# Editing a nanobody against a Dorea HNH nuclease domain-containing protein

The target is an HNH nuclease domain-containing protein from Dorea.

Target sequence: MEEAEFPKCRIYLPTARKLQSRNIKIRYKTLRDVSNRFISRKDVRKYIFEQKGKKCYLCGSEKDLQIDHIISVYKGAKEMISCDIINSYGNLMPICRKCNAQKSVEEL

Starting nanobody, numbered sequentially along the chain: QVQLQESGGGLVQAGGSLRLSCAASGSIGKHGIMTWYRQAPGKQREWVATMLGDGSKYYASSVEGRFTLSRDNAKNTVYLQMNSLKPEDTAVYYCNLNQGHGSYWGQGTQVTVSS

Folding the sequences together gives this model.
Amino acid sequence: MEEAEFPKCRIYLPTARKLQSRNIKIRYKTLRDVSNRFISRKDVRKYIFEQKGKKCYLCGSEKDLQIDHIISVYKGAKEMISCDIINSYGNLMPICRKCNAQKSVEEL
Amino acid sequence: QVQLQESGGGLVQAGGSLRLSCAASGSIGKHGIMTWYRQAPGKQREWVATMLGDGSKYYASSVEGRFTLSRDNAKNTVYLQMNSLKPEDTAVYYCNLNQGHGSYWGQGTQVTVSS
């Protein structure tokens, strides 16, 4: 599958300015809101599950699948990693609810 | 558990080149993401470059065009080719491997660019 067909996470100027804020709380809230909307899109979910499989990339479970950011949204905001990377095809993987919850607890 | 070892740092004059290596003790995994960071004395750690599991490469604007990522899958190693080095590139360079449920850091390698 060509990467050019993966949906794009469009960012408009007011949002782009907030992603460059010196205030990490503003950056994180902004990136989280954008990213949650992006991975909730039906075309994004369909693409990820069709191309990467309908099973958790960490444990193989097929139940309660969500989409995980390998580099977390929080890390992206903290380190000022661009939204294009955070919401890229290569950073998004199928994950079950259990593994996602455990990963979130272990993130610092 | 994966251990990372950076190497290839050193002292170089401005305009020079260095190649950094980040070798993993085990499989990076097909989804593993390798990231280079750097930290100069008295400054916060700065993101430099990221290689995704599918081979996609991303660079900070301060290094784009001068630094290049590459990968040797057989050796579980990612390289950072640093060209046209400037004194402001002076820092300890760290690699990080993120496999989703685990994140691992190397000990770092010093890069010093003299004017």

Every structure and binding effect described here is computed rather than measured.

## L52H, Y58M and Q99Y

With L52H, Y58M and Q99Y together, predicted binding is weaker, and the starting design remains the incumbent. There, the binder's CDR2 residues Leu52 and Tyr58 rest against target Gly90 and Ile85, respectively, while Gln99 in CDR3 grazes target Tyr57 and Leu58. The mutant cannot be placed reliably, and no single edit can be blamed.

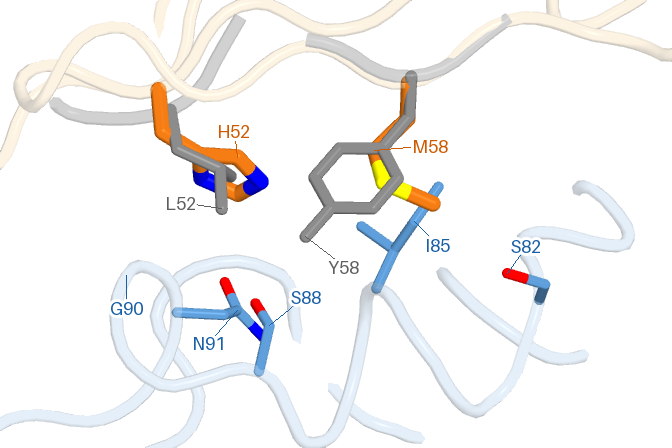
L52H and Y58M overlaid on the starting pose near target Ile85 and Gly90, with old side chains gray, new ones orange and target residues blue. The close-ups each come from a single predicted structure, whose polar contacts are dashed; some don't hold up in repeat predictions, and the text doesn't count them.

## H101W

H101W greatly improves the modelled interface and is carried forward. In CDR3, His101 contacts only target Leu58, whereas Trp101 also reaches Cys99, Gln102 and Lys103. The larger indole ring probably covers surface that histidine cannot span.

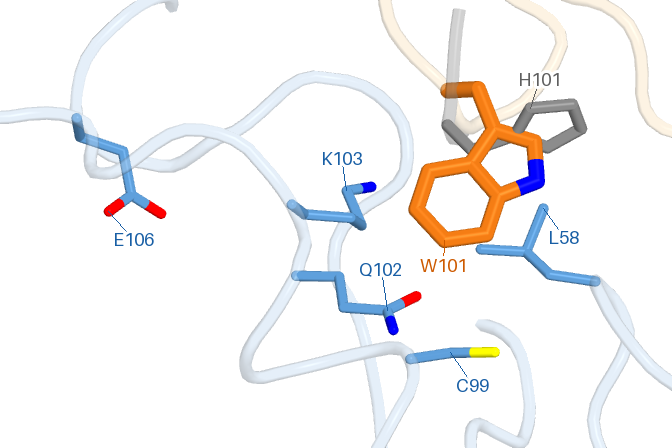
H101W with target Leu58, Cys99, Gln102 and Lys103.

## D54E

D54E leaves predicted binding about the same and is not kept. Aspartate and glutamate at this CDR2 position both just brush target Tyr89 and Gly90, so the extra methylene appears to find nothing new.

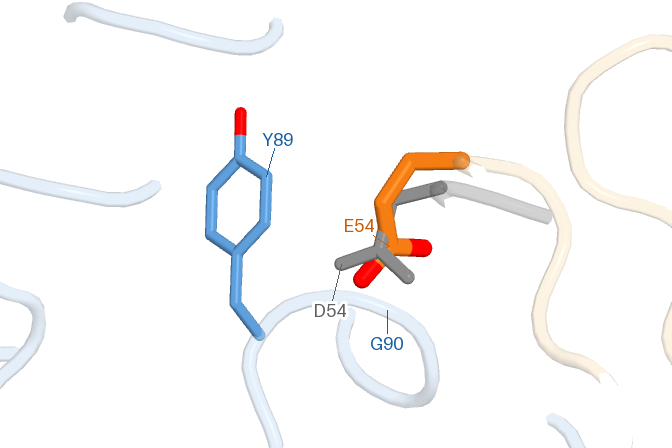
D54E beside target Tyr89 and Gly90.

## Y58L

Y58L is strongly disfavored by the calculation. The incumbent's Tyr58 lies against target Ile85, but the mutant has no dependable pose. Leucine is hydrophobic too, which suggests that this contact needs something more, perhaps the reach and flat face of a ring.

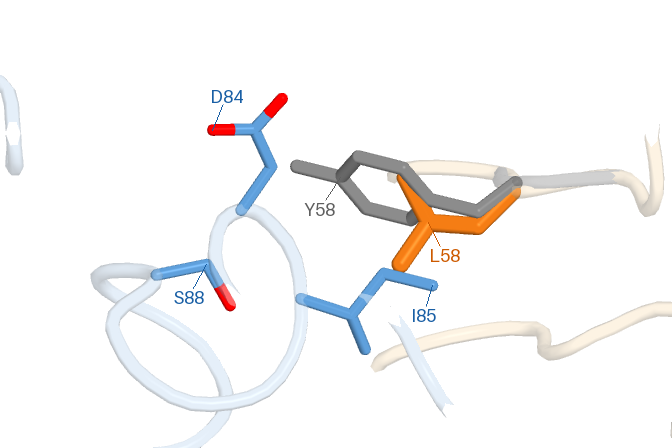
Y58L overlaid on the incumbent's pose near target Asp84, Ile85 and Ser88.

## D54I

D54I makes predicted binding much weaker. The binder's Asp54 hardly meets target Tyr89 and Gly90, and the mutant's placement is uncertain, so contacts do not explain the loss. A hydrophobic, beta-branched residue between two glycines may suit the CDR2 loop poorly.

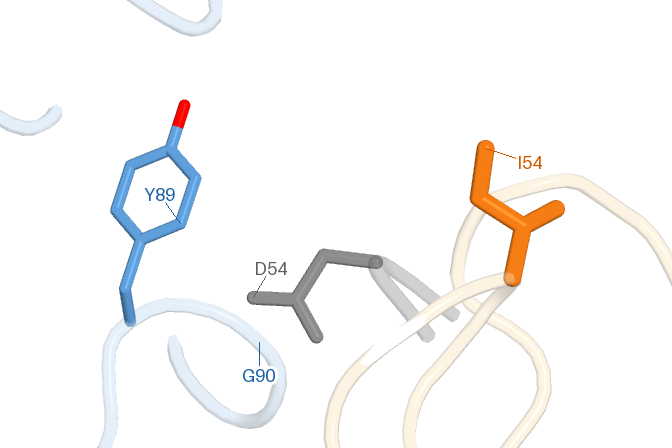
D54I overlaid on the incumbent's pose near target Tyr89 and Gly90.

## N98L

The calculation is essentially indifferent to N98L, and the incumbent stands. Asn98 in CDR3 touches target Ile70 and hydrogen-bonds to its backbone. Leu98 gives up that bond but contacts both Ile70 and Ile71, while binder Trp101 gains target Glu106. The added packing may offset the lost bond.

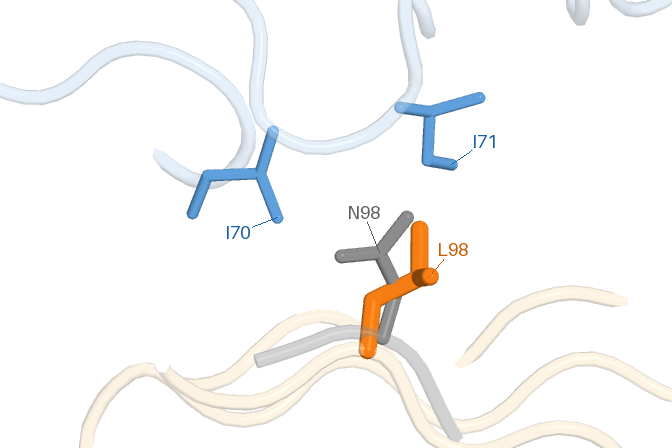
N98L with target Ile70 and Ile71.

## Y58W

With Y58W, the modelled interface deteriorates sharply. Trp58 keeps tyrosine's contact with target Ile85 and adds Asp84, but binder Trp101 loses target Cys99, Gln102 and Lys103. The bulkier ring may shift the nanobody, so that a local gain in CDR2 costs more in CDR3.

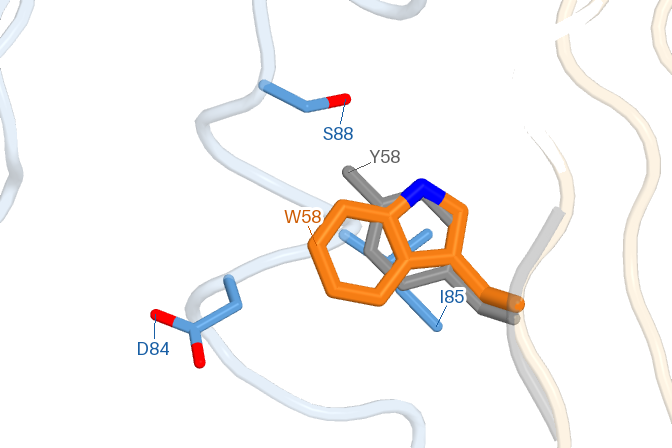
Y58W with target Asp84, Ile85 and Ser88.

## N98E

N98E gives stronger predicted binding and joins H101W in the incumbent. In place of asparagine's bond to the target Ile70 backbone, Glu98 lies against target Ile71 and Lys75 and forms a salt bridge with the lysine. Binder Asn96 also gains a hydrogen bond to Lys75. Since leucine brings no net benefit here, charge pairing is the likely advantage.

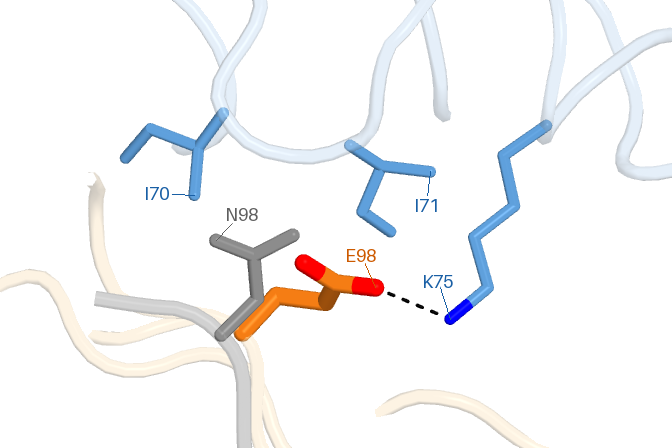
N98E with target Ile70, Ile71 and Lys75.

## L52S, D54Y and Y58T

Combining L52S, D54Y and Y58T leaves predicted binding far weaker, with no trustworthy pose. Serine and threonine shorten the CDR2 side chains that meet target Gly90 and Ile85, while tyrosine adds bulk near target Tyr89. Lost hydrophobic packing is plausible, but the effects cannot be separated.

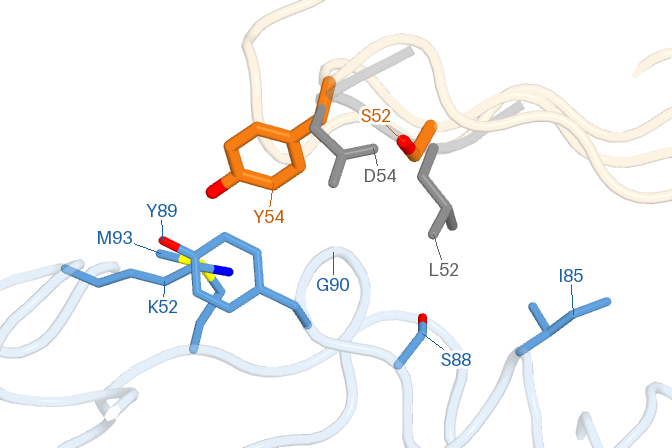
D54Y and L52S overlaid on the incumbent's pose near target Ile85, Tyr89 and Gly90.

## Y58F

After Y58F, the modelled interface is about as good as before, and Tyr58 stays. Both rings rest on target Ile85, so the hydroxyl seems dispensable. Set beside leucine and tryptophan, this points to a preference for a single aromatic ring.

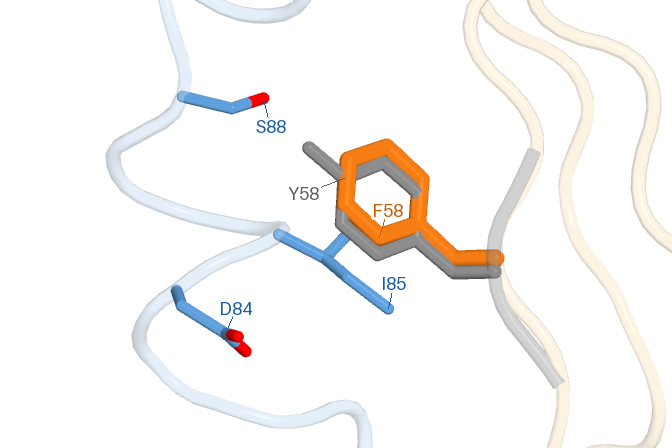
Y58F with target Asp84, Ile85 and Ser88.

## D54N, Y58I and S103R

The mutant carrying D54N, Y58I and S103R is heavily disfavored by the calculation, and its contacts cannot be assigned. It removes the ring facing target Ile85 and a charge near target Gly90. It also puts a positive residue in CDR3 where Ser103 skims target Lys75. Ring loss or charge repulsion could contribute, though neither is isolated.

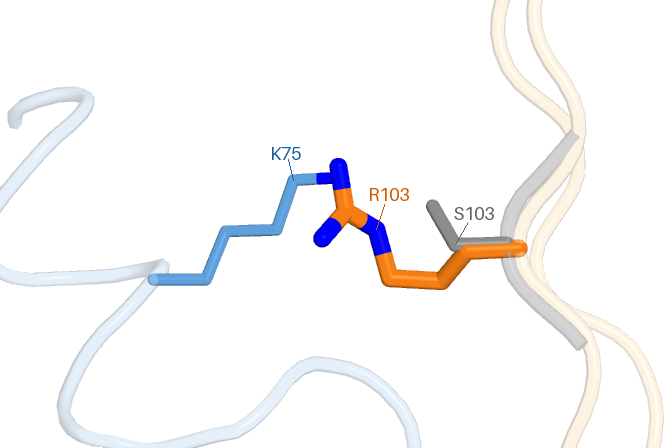
S103R overlaid on the incumbent's pose near target Lys75.

## W101A

W101A weakens predicted binding. The incumbent's Trp101 spreads across target Leu58, Cys99, Gln102, Lys103 and Glu106, whereas alanine only grazes Leu58, Lys103 and Glu106. This supports the idea that tryptophan helps by covering surface.

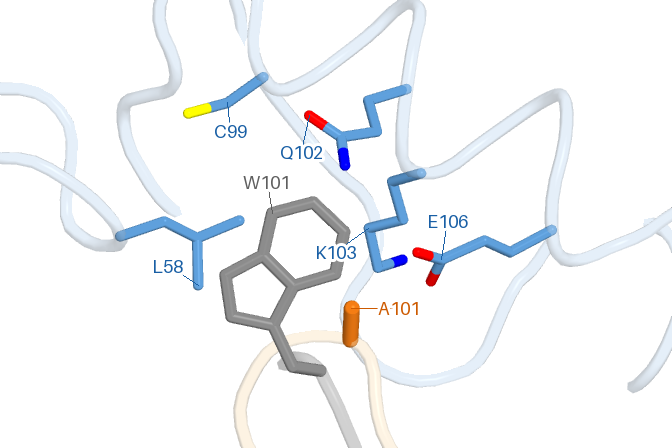
W101A with target Leu58, Cys99, Gln102, Lys103 and Glu106.

## T35L

T35L makes little difference to predicted binding and is not retained. In CDR1, leucine turns threonine's marginal touch on target Ile71 into packing, and binder His31 gains target Tyr57. However, binder Glu98 loses Ile71, so the changes may cancel.

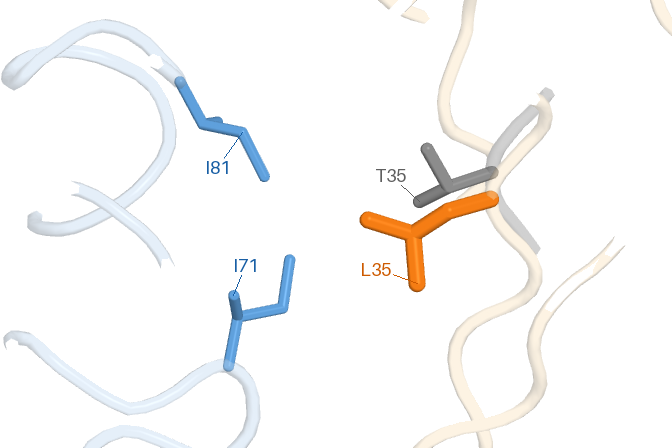
T35L with target Ile71 and Ile81.

## T50E, L52G and D54K

Under T50E, L52G and D54K, the modelled interface deteriorates severely, and no reliable pose emerges. Glutamate puts a charge where binder Thr50 lightly touches hydrophobic target Ile85. Glycine removes the side chain resting on target Gly90, and lysine reverses the charge near target Tyr89. Any of these CDR2 edits could be responsible.

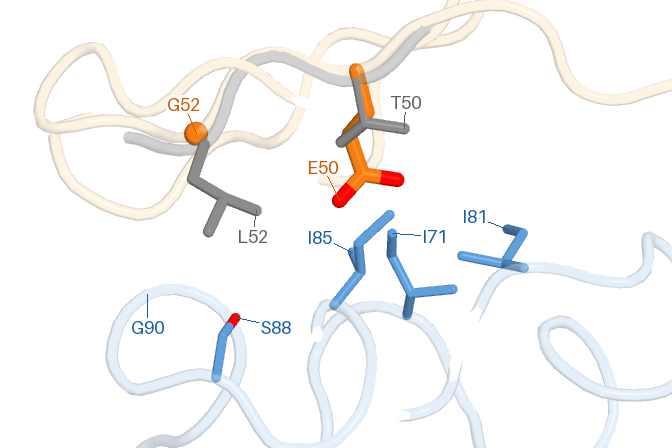
T50E and L52G overlaid on the incumbent's pose near target Ile71, Ile81, Ile85 and Gly90.

## Y58F, N96T and S103Q

Y58F, N96T and S103Q together give much weaker predicted binding. Phe58 still meets target Ile85, but the CDR3 contacts around target Lys75 change. Gln103 gains a hydrogen bond to it, Thr96 lacks the one asparagine makes, and Glu98 stops packing against it. Because Y58F alone is neutral, suspicion falls on the two CDR3 edits.

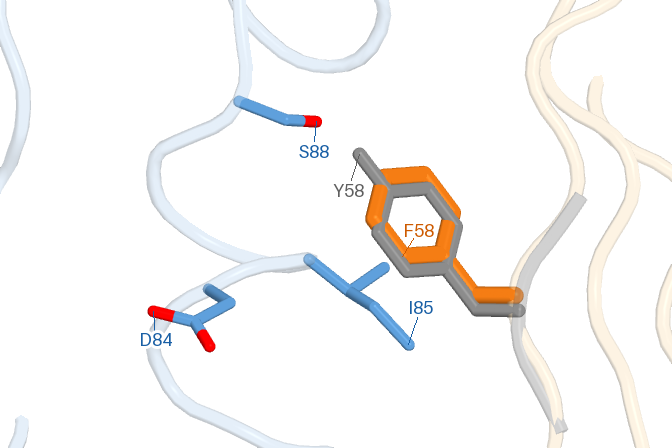
Y58F beside target Asp84, Ile85 and Ser88.

## I33V, T50I and W101R

The combination of I33V, T50I and W101R is favored by the calculation and becomes the incumbent. In CDR1, Val33 keeps target Ile70 and Ile71 but loses Asn91. Ile50 nestles against target Ile71, Ile81 and Ile85, where threonine only brushes Ile85. Arg101 retains just target Leu58 from tryptophan's broad patch.

Elsewhere, binder His31 gains target Tyr57, binder Asp54 settles against target Gly90, and framework Trp47 hydrogen-bonds to the target Met80 backbone. Binder Glu98 loses target Ile71. Hydrophobic packing by Ile50 may outweigh the losses, but no mutant tests that edit alone.

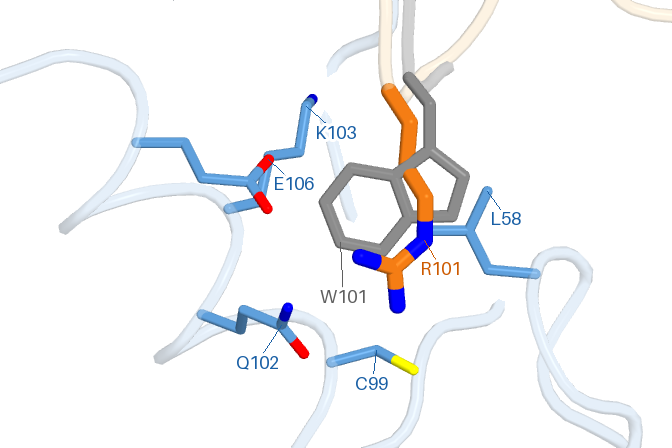
W101R with target Leu58, Cys99, Gln102, Lys103 and Glu106.

## The final design: I33V, T50I, N98E and H101R

This last mutant is the best overall, with far stronger predicted binding than the starting nanobody.

Final sequence: QVQLQESGGGLVQAGGSLRLSCAASGSIGKHGVMTWYRQAPGKQREWVAIMLGDGSKYYASSVEGRFTLSRDNAKNTVYLQMNSLKPEDTAVYYCNLEQGRGSYWGQGTQVTVSS

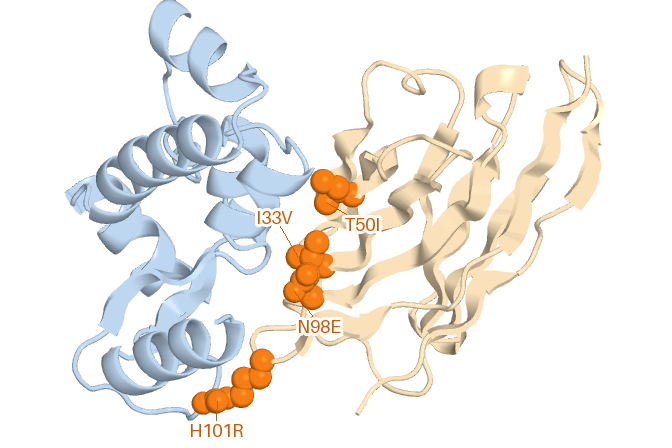
The whole final complex, with the target pale blue, the binder pale orange and side chains that differ from the start as orange spheres.

## What this target wants from a binder

The predictions favor hydrophobic coverage of target Ile70, Ile71, Ile81 and Ile85, supplied by binder Val33, Trp47, Ile50 and a single aromatic ring, tyrosine or phenylalanine, at position 58. They also favor an acidic residue at binder position 98 to pair with target Lys75, supported by a hydrogen bond from binder Asn96.

Around this core, binder His31 meets target Tyr57 and Met93, and binder Leu52 and Asp54 meet target Gly90. Framework Tyr37 touches target Glu79, and framework Arg45 forms a salt bridge with it despite lying near the like-charged target Lys78. At binder position 101, tryptophan is favored over histidine and alanine, while arginine is supported only in combination.

The calculation argues against leucine or tryptophan at binder position 58 and isoleucine at 54. Less certainly, because those edits come in groups, it discourages shrinking Leu52, placing a charge at position 50, or disturbing the binder's contacts around target Lys75.